The target is an anti-sigma factor antagonist from an Omnitrophica bacterium.

Target sequence: MSLDIKIIKKRDYVYSAELAGAIDGESYQQLEEELKEIIDEKTKAVILDMGRVDYISSIGIRVVVWAKKQLQKRNATFAMINLQPQIKKVFEMMKILPMVDIFSNMPEADKYIDQIIKDEIAKKNP

Starting antibody Fv, numbered sequentially along each chain: VH: EVQLVESGGGVVQPGRSLRLSCAASGFTLSDYSMHWVRQAPGKGLEWVAVIYFGDGEKYYADSVKGRFTISRDNSKSTLYLQMNNLRAEDTAVYYCARESMILEGGQWTFTDSFDYWGQGTLVTVSS VL: QSVLTQPPSVSAAPGQKVTISCSGSSSNIGSDDVSWYQQLPGTAPKLLIYDDNKRDSGIPDRFSGSKSGTSATLGITGLQTGDEADYYCGTFEYSKARYVFGGGTKLTVL

Predicted starting complex, target first:
């Protein structure tokens, strides 16, 4: 199966990745490589748009969890949007589901991320 | 109590086959990714194979691809390594190992590490 | 290439401190979490450190881990004769769906 990935810089240090297809043993490397390019010490947030993802395998799940961990280490936010019901069920059935912030759509994710960034600025400049 | 017990090792001639077993207890086998790791006499650790949790995707070290097959029988709580076309360089102690998952900050996550190991079973490939 | 490099041996006296290095690349240690294992003579390996710097349950705090760039370090303070063992670093290379160990370091407590 193939995976199409479109990276969108939403604003400075905030990215979304629009994914279409399957995240599996044939495509996970592509996803990991693309995410490595946008996750650095300056990154504030990464949003995975899963709206056109119809399959995810165990190695695909590991790449998603890896990305969450890399962002957490940098005090950055990882979010997913538009999970199809069968993908959401896979994450729920995995008792080890990474607790990522999941939103119905991009505007809700943007609002949440904007608030986190504002709160972090306020902590540094009381 | 989590336990892993390997068996099935022995002395075999090059070109022959051997199947290793790893009996698992204290956890549900299919909930965890399971690995085989080997260690040649006097040498370091070498990762051999994984079977992933859930859907059971399998990955192998280049040195064993096409010759070894990892599998499991969840009803028997047993992990297997089928080793075909054995070579002298396959001589090693073979360990089964469980990949760790922990609850951290209220969330389960992978640690990318092996928290439980069996005692190992020796495979000697010699003419 | 993606081989993790450790010194073959290190030694120190009881009560002293020792460090063991593990050098890799941006494709492994630089991107992925490092674990450390202890292997006492004649036994199976035992997990010491995961996630670069976190101790497994029951591991005393005189064992510590750190990572900088493409290099990781295991530190052991208050050395005891029972610490004589082989030590391995390891990491899961997500880019290749494989686990990789370092070559191992023999610790001698003199």
């Amino acid at each position: 199966m193939s995976l199409d990935i479109k990276i969108i810089k939403k604003r400075d240090y905030v990215y979304s990745a629009e994914l279409a297809g399957a995240i599996d043993g044939e495509s996970y490397q592509q996803l990991e490589e693309e995410l490595k390019e946008i996750i650095d010490e300056k990154t504030k947030a990464v949003i995975l748009d899963m709206g056109r993802v119809d399959y995810i395998s165990s190695i695909g799940i590991r790449v998603v969890v890896w990305a969450k961990k890399q962002l957490q280490k940098r005090n950055a936010t990882f979010a997913m949007i538009n999970l199809q019901p069968q993908i959401k069920k896979v994450f729920e059935m995995m008792k080890i589901l990474p607790m990522v912030d999941i939103f119905s759509n991009m505007p809700e994710a943007d609002k949440y991320i904007d608030q986190i960034i504002k709160d972090e600025i306020a902590k540094k400049n009381p | 109590e989590v336990q892993l017990v390997e068996s099935g090792g022995g002395v075999v001639q090059p070109g022959r086959s051997l199947r290793l077993s790893c009996a698992a207890s204290g956890f549900t086998l299919s909930d965890y990714s399971m690995h085989w790791v080997r260690q040649a006499p006097g040498k370091g650790l070498e990762w051999v194979a994984v079977i992933y949790f859930g859907d059971g995707e399998k990955y192998y070290a280049d040195s064993v691809k096409g010759r070894f097959t990892i599998s499991r029988d969840n009803s028997k709580s047993t992990l297997y390594l089928q080793m075909n076309n054995l070579r002298a360089e396959d001589t090693a102690v073979y360990y089964c190992a469980r990949e760790s998952m922990i609850l951290e900050g209220g969330q389960w996550t992978f640690t990318d590490s092996f928290d439980y190991w069996g005692q190992g079973t020796l495979v000697t490939v010699s003419s | 290439q993606s081989v993790l490099t450790q010194p073959p041996s290190v030694s120190a006296a009881p009560g002293q401190k020792v460090t063991i290095s593990c050098s890799g690349s941006s494709s492994n240690i630089g991107s992925d979490d490092v674990s450390w294992y202890q292997q006492l003579p004649g036994t199976a390996p035992k997990l010491l450190i995961y996630d670069d710097n976190k101790r497994d349950s029951g591991i005393p705090d005189r064992f510590s881990g750190s990572k900088s760039g493409t290099s990781a370090t295991l530190g052991i303070t208050g050395l005891q004769t029972g610490d004589e063992a082989d030590y391995y670093c390891g990491t899961f290379e997500y880019s290749k769906a494989r686990y990789v160990f370092g070559g191992g370091t023999k610790l001698t407590v003199l």

Every structure and outcome here is computed, with no experiment to confirm it.

## Light-chain Y94L

What happens when leucine replaces this CDR-L3 tyrosine?

Prediction: Y94L is a better predicted binder and becomes the baseline. Leucine keeps the tyrosine's packing against target Glu32, Arg62, Val63 and Trp66. Its backbone and that of light-chain Ser95 gain hydrogen bonds to target Tyr28, though light-chain Asp32 loses its bond to target Trp66. The smaller side chain may let the loop settle more comfortably against the helices.

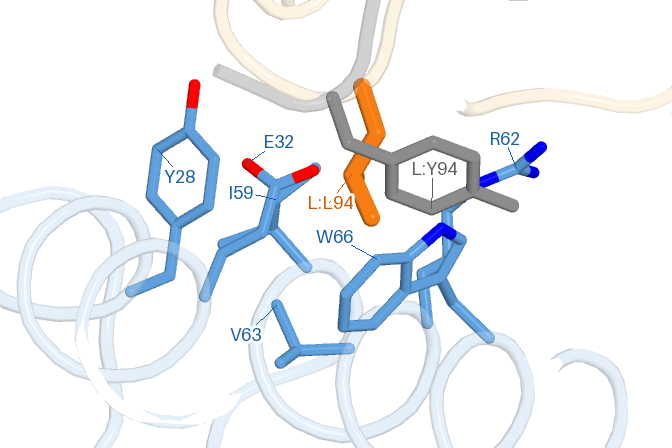
Light-chain Y94L, old side chain gray and new orange, with target Tyr28, Glu32, Arg62, Val63 and Trp66 in blue. Here and below, any dashes link polar atoms that lie close in one sampled model; the text follows the consensus of the predictions, so the two can differ.

## Heavy-chain G54S

Does adding a small side chain in CDR-H2 matter?

Prediction: G54S leaves predicted binding unchanged, so the baseline stays. Glycine only grazes target Met94, and serine finds no lasting contact.

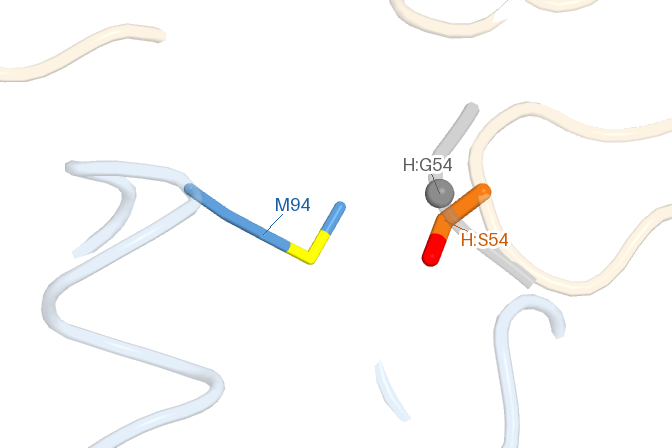
Heavy-chain G54S beside target Met94.

## Heavy-chain F110E

How does an acid fare in place of this CDR-H3 ring?

Prediction: F110E is expected to hurt and is dropped. The backbone hydrogen bond to target Lys69 survives, but packing against target Val65 disappears, as do some CDR-H2 contacts with target Ser58 and Ile61. A carboxylate probably pays a price for shedding water beside this hydrophobic patch.

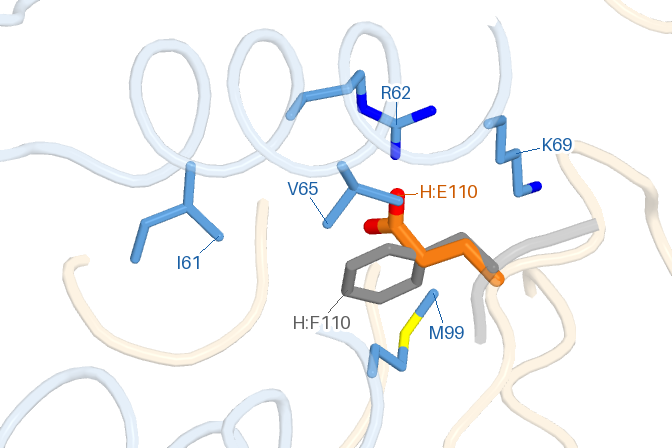
Heavy-chain F110E with target Ile61, Arg62, Val65 and Lys69.

## Light-chain S31D

What does a negative charge do at this CDR-L1 position?

Prediction: S31D is computed to be neutral and is not kept. Serine's hydrogen bond to target Lys36 becomes a salt bridge, while light-chain Ala97 loses its backbone bond to target Tyr28. The gains and losses may cancel.

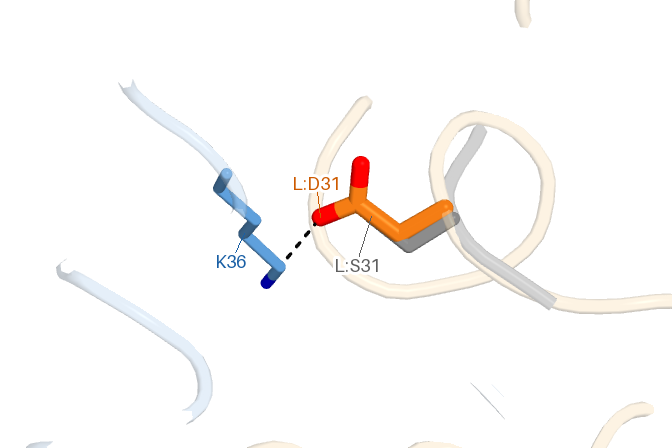
Light-chain S31D with target Lys36.

## Heavy-chain Q107E

Does turning a CDR-H3 amide into an acid change anything?

Prediction: With Q107E, predicted binding is about the same, and glutamine stays. Hydrogen bonds to target Lys68 and the backbone of target Pro98 vanish, leaving packing against target Met99. Those bonds apparently contribute little.

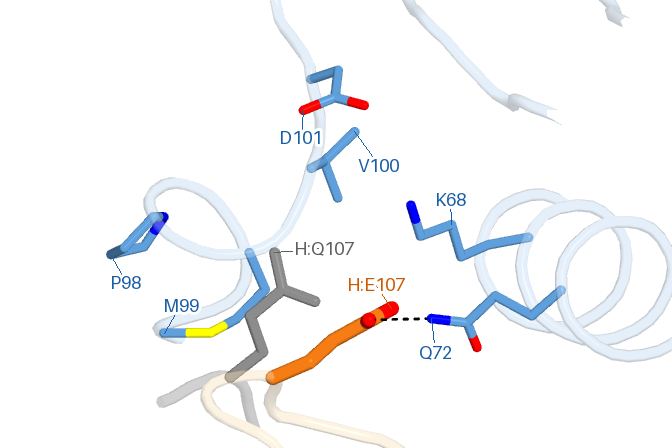
Heavy-chain Q107E with target Lys68, Pro98 and Met99.

## Heavy-chain T109F

What about a larger, aromatic residue in CDR-H3?

Prediction: T109F is expected neither to help nor to hurt, so the baseline holds. Threonine only skims the target, whereas phenylalanine rests against target Lys69 and Gln72. Meanwhile, heavy-chain Asp55 and Glu57 lose hydrogen bonds to target Ser58, possibly offsetting the new packing.

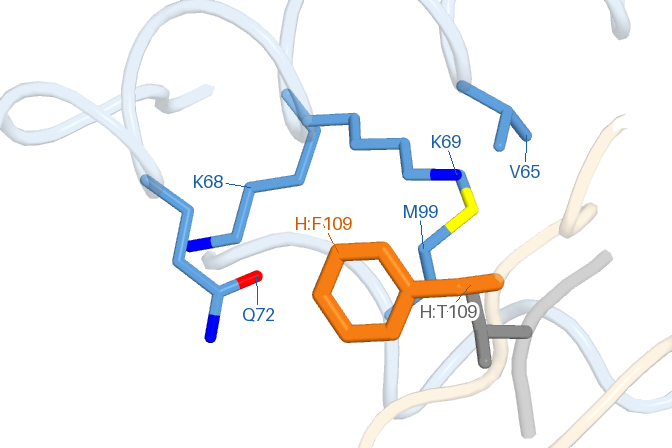
Heavy-chain T109F with target Val65, Lys69, Gln72 and Met99.

## Heavy-chain Y52V

How does CDR-H2 respond when this tyrosine shrinks to valine?

Prediction: Y52V is a comparable predicted binder and is set aside. Tyrosine lies across target Ser58, Ile59 and Arg62, while valine reaches only Ser58. The ring seems less important than its contacts suggest.

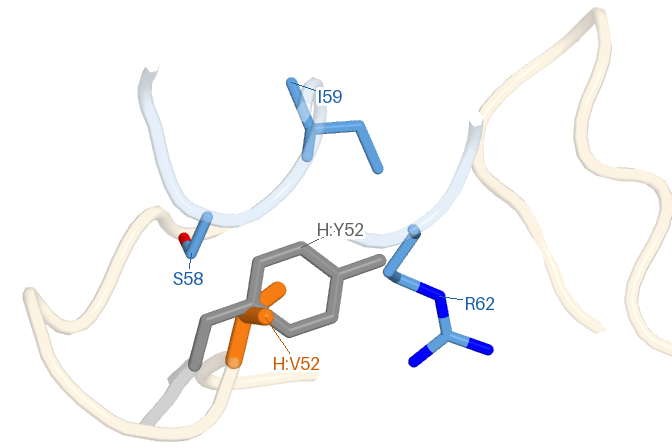
Heavy-chain Y52V with target Ser58, Ile59 and Arg62.

## Heavy-chain W108M

What if flexible methionine replaces this CDR-H3 tryptophan?

Prediction: W108M makes no appreciable difference to predicted binding, and the baseline stands. Tryptophan brushes target Lys95, Pro98 and Met99, and methionine settles against Lys95. Neither appears to be an anchor.

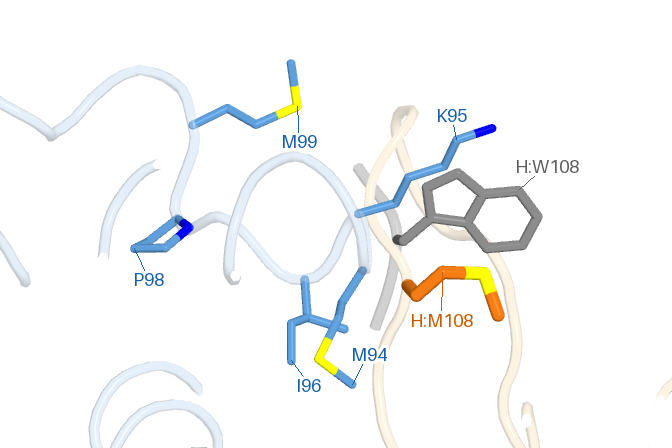
Heavy-chain W108M with target Lys95, Pro98 and Met99.

## Heavy-chain D31E

Does the length of this CDR-H1 acid matter?

Prediction: D31E is computed to be neutral, so aspartate remains. Both acids form a salt bridge with target Lys95. Glutamate adds packing against that lysine, to no evident benefit.

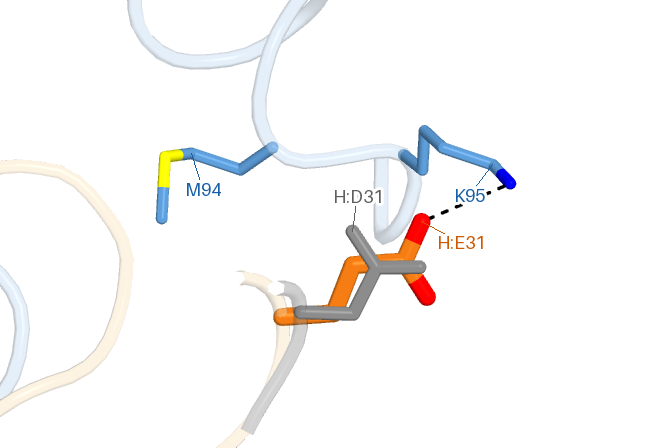
Heavy-chain D31E with target Met94 and Lys95.

## Heavy-chain F110H

How does a polar ring compare with phenylalanine in CDR-H3?

Prediction: Predicted binding holds steady with F110H, which is not carried forward. Like glutamate, histidine keeps the backbone bond to target Lys69 and loses the packing against target Val65. The glutamate mutant's penalty therefore more likely reflects its charge or lack of a ring than that lost contact alone.

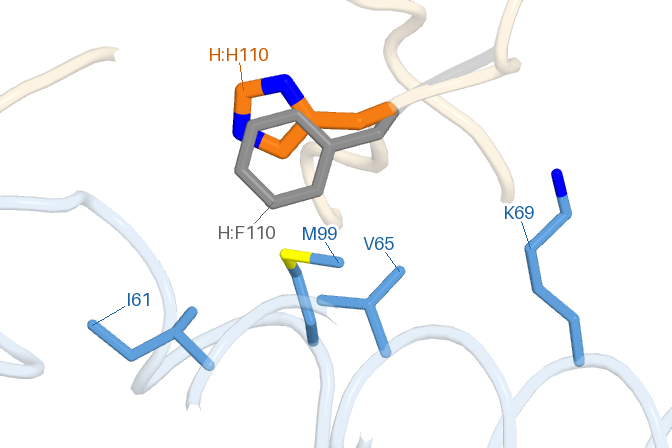
Heavy-chain F110H with target Ile61, Val65, Lys69 and Met99.

## Light-chain S31T

What does an extra methyl group do in CDR-L1?

Prediction: S31T leaves predicted binding where it was, and serine stays. Threonine trades the hydrogen bond to target Lys36 for packing and adds a side-chain bond to target Trp66. Backbone bonds to target Trp66 and Gln70 persist with serine, aspartate and threonine alike, which may explain this position's tolerance.

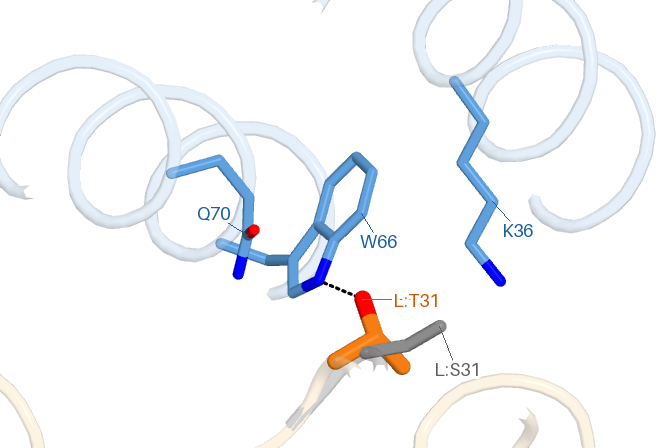
Light-chain S31T with target Lys36, Trp66 and Gln70.

## Heavy-chain D112T

What follows from removing this CDR-H3 charge?

Prediction: D112T is an equally good predicted binder, and the baseline is retained. Aspartate's salt bridge with target Arg62 gives way to a glancing contact. Heavy-chain Glu99, which also pairs with that arginine in the starting design, may be enough to balance its charge.

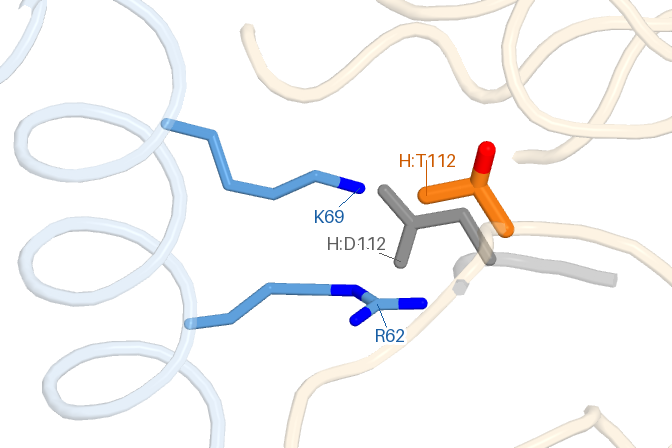
Heavy-chain D112T with target Arg62 and Lys69.

## Heavy-chain F53S

What happens when a CDR-H2 phenylalanine becomes small and polar?

Prediction: F53S is predicted to strengthen binding and joins light-chain Y94L in the baseline. The ring's packing against target Ser58, Ile61 and Met94 is replaced by a backbone hydrogen bond to Ser58. Heavy-chain Ser33 gains a bond to target Arg62, although heavy-chain Glu57 and light-chain Phe92 give up some contacts. Removing bulk may let the heavy-chain loops sit better.

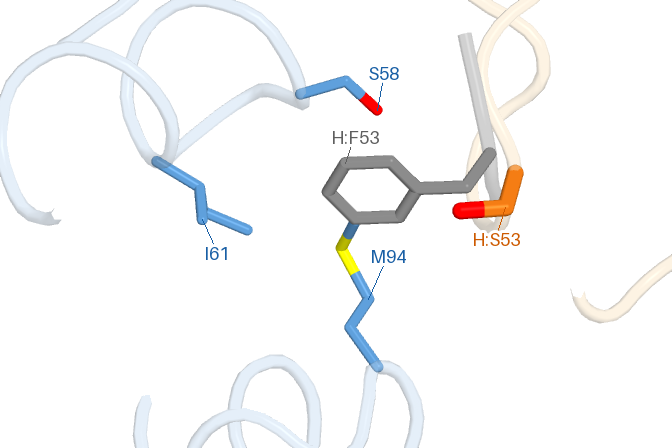
Heavy-chain F53S with target Ser58, Ile61 and Met94.

## Light-chain D32I

How does a hydrophobic residue fare in place of this CDR-L1 acid?

Prediction: D32I is a poorer predicted binder and is discarded. Aspartate sits near the like charge of target Glu32, and isoleucine removes that pairing while packing against target Trp66. Both changes look helpful, but light-chain Ser31 loses its hydrogen bond to target Lys36. Since S31T loses that bond without penalty, the contacts do not readily explain the result.

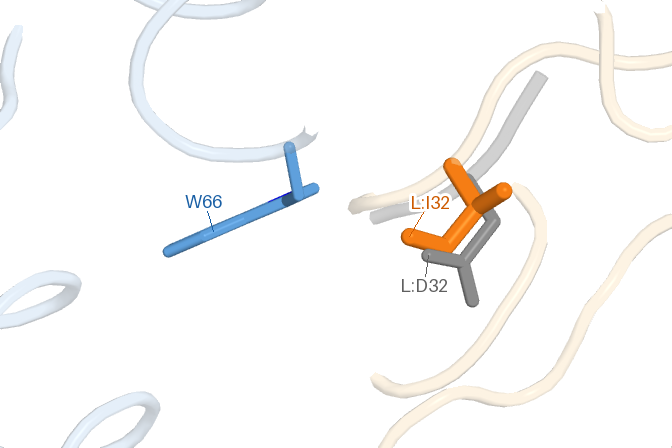
Light-chain D32I beside target Trp66.

## Heavy-chain W108E

What does glutamate do at the CDR-H3 tryptophan position?

Prediction: W108E is computed to be favorable and enters the baseline. Tryptophan makes only faint contact with target Lys95 and Met99, and glutamate merely grazes Met99, so no new contact accounts for the gain. Methionine was neutral on an earlier baseline, which hints that charge matters, perhaps through longer-range attraction to the target's lysines.

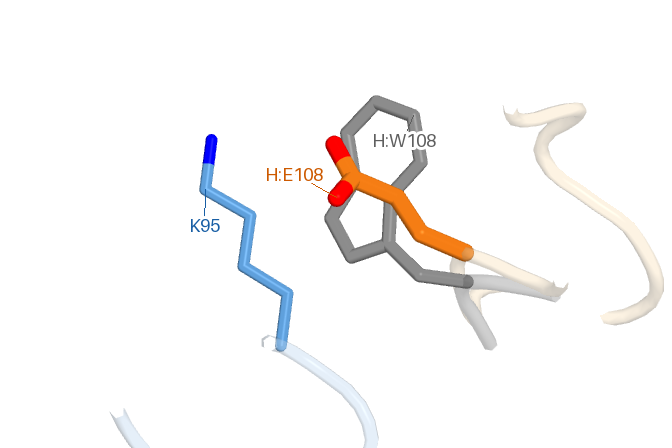
Heavy-chain W108E with target Lys95.

## Heavy-chain D112A

What if this CDR-H3 aspartate is trimmed to alanine?

Prediction: Predicted binding is essentially unchanged by D112A, and the swap is not kept. Target Arg62 loses this salt bridge and its bond to heavy-chain Ser33, but gains a hydrogen bond from heavy-chain Tyr52 and packing from light-chain Phe92. As with threonine, other partners seem able to satisfy the arginine.

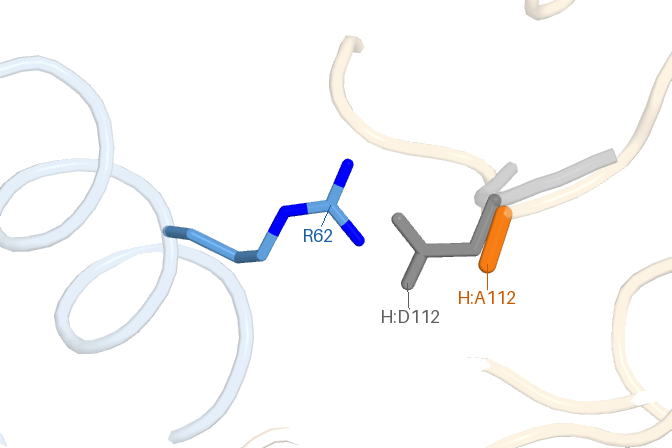
Heavy-chain D112A with target Arg62.

## What this target wants

The best design combines light-chain Y94L with heavy-chain F53S+W108E. It is a far better predicted binder than the starting antibody, and its interface is modelled with confidence.

Final sequence: VH: EVQLVESGGGVVQPGRSLRLSCAASGFTLSDYSMHWVRQAPGKGLEWVAVIYSGDGEKYYADSVKGRFTISRDNSKSTLYLQMNNLRAEDTAVYYCARESMILEGGQETFTDSFDYWGQGTLVTVSS VL: QSVLTQPPSVSAAPGQKVTISCSGSSSNIGSDDVSWYQQLPGTAPKLLIYDDNKRDSGIPDRFSGSKSGTSATLGITGLQTGDEADYYCGTFELSKARYVFGGGTKLTVL

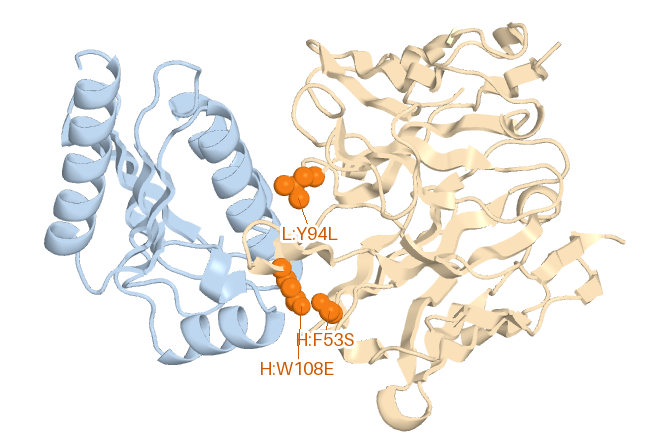
The final complex, target pale blue and binder pale orange, with light-chain Y94L and heavy-chain F53S+W108E as orange spheres.

The predictions favor leucine over tyrosine at light-chain position 94, where it lies against target Tyr28, Ile59, Val63 and Trp66. On the heavy chain, they favor small, polar serine at 53, next to target Ser58, and an acid at 108. Heavy-chain position 110 suits a ring, either phenylalanine or histidine, near target Val65.

Polar contacts surround this packing. Heavy-chain Asp55 and Glu57 hydrogen-bond to the target's Ser57 to Ile59 stretch, heavy-chain Glu99 pairs with target Arg62, and light-chain Asp33 and Asp51 pair with target Lys69. None of these was swapped, so their individual importance is untested.

The swaps to avoid are glutamate at heavy-chain 110 and isoleucine in place of light-chain Asp32, both predicted to weaken binding. Light-chain position 31 and heavy-chain positions 52 and 112 tolerate the alternatives tried, and simply adding a salt bridge or more packing does not reliably improve predicted binding.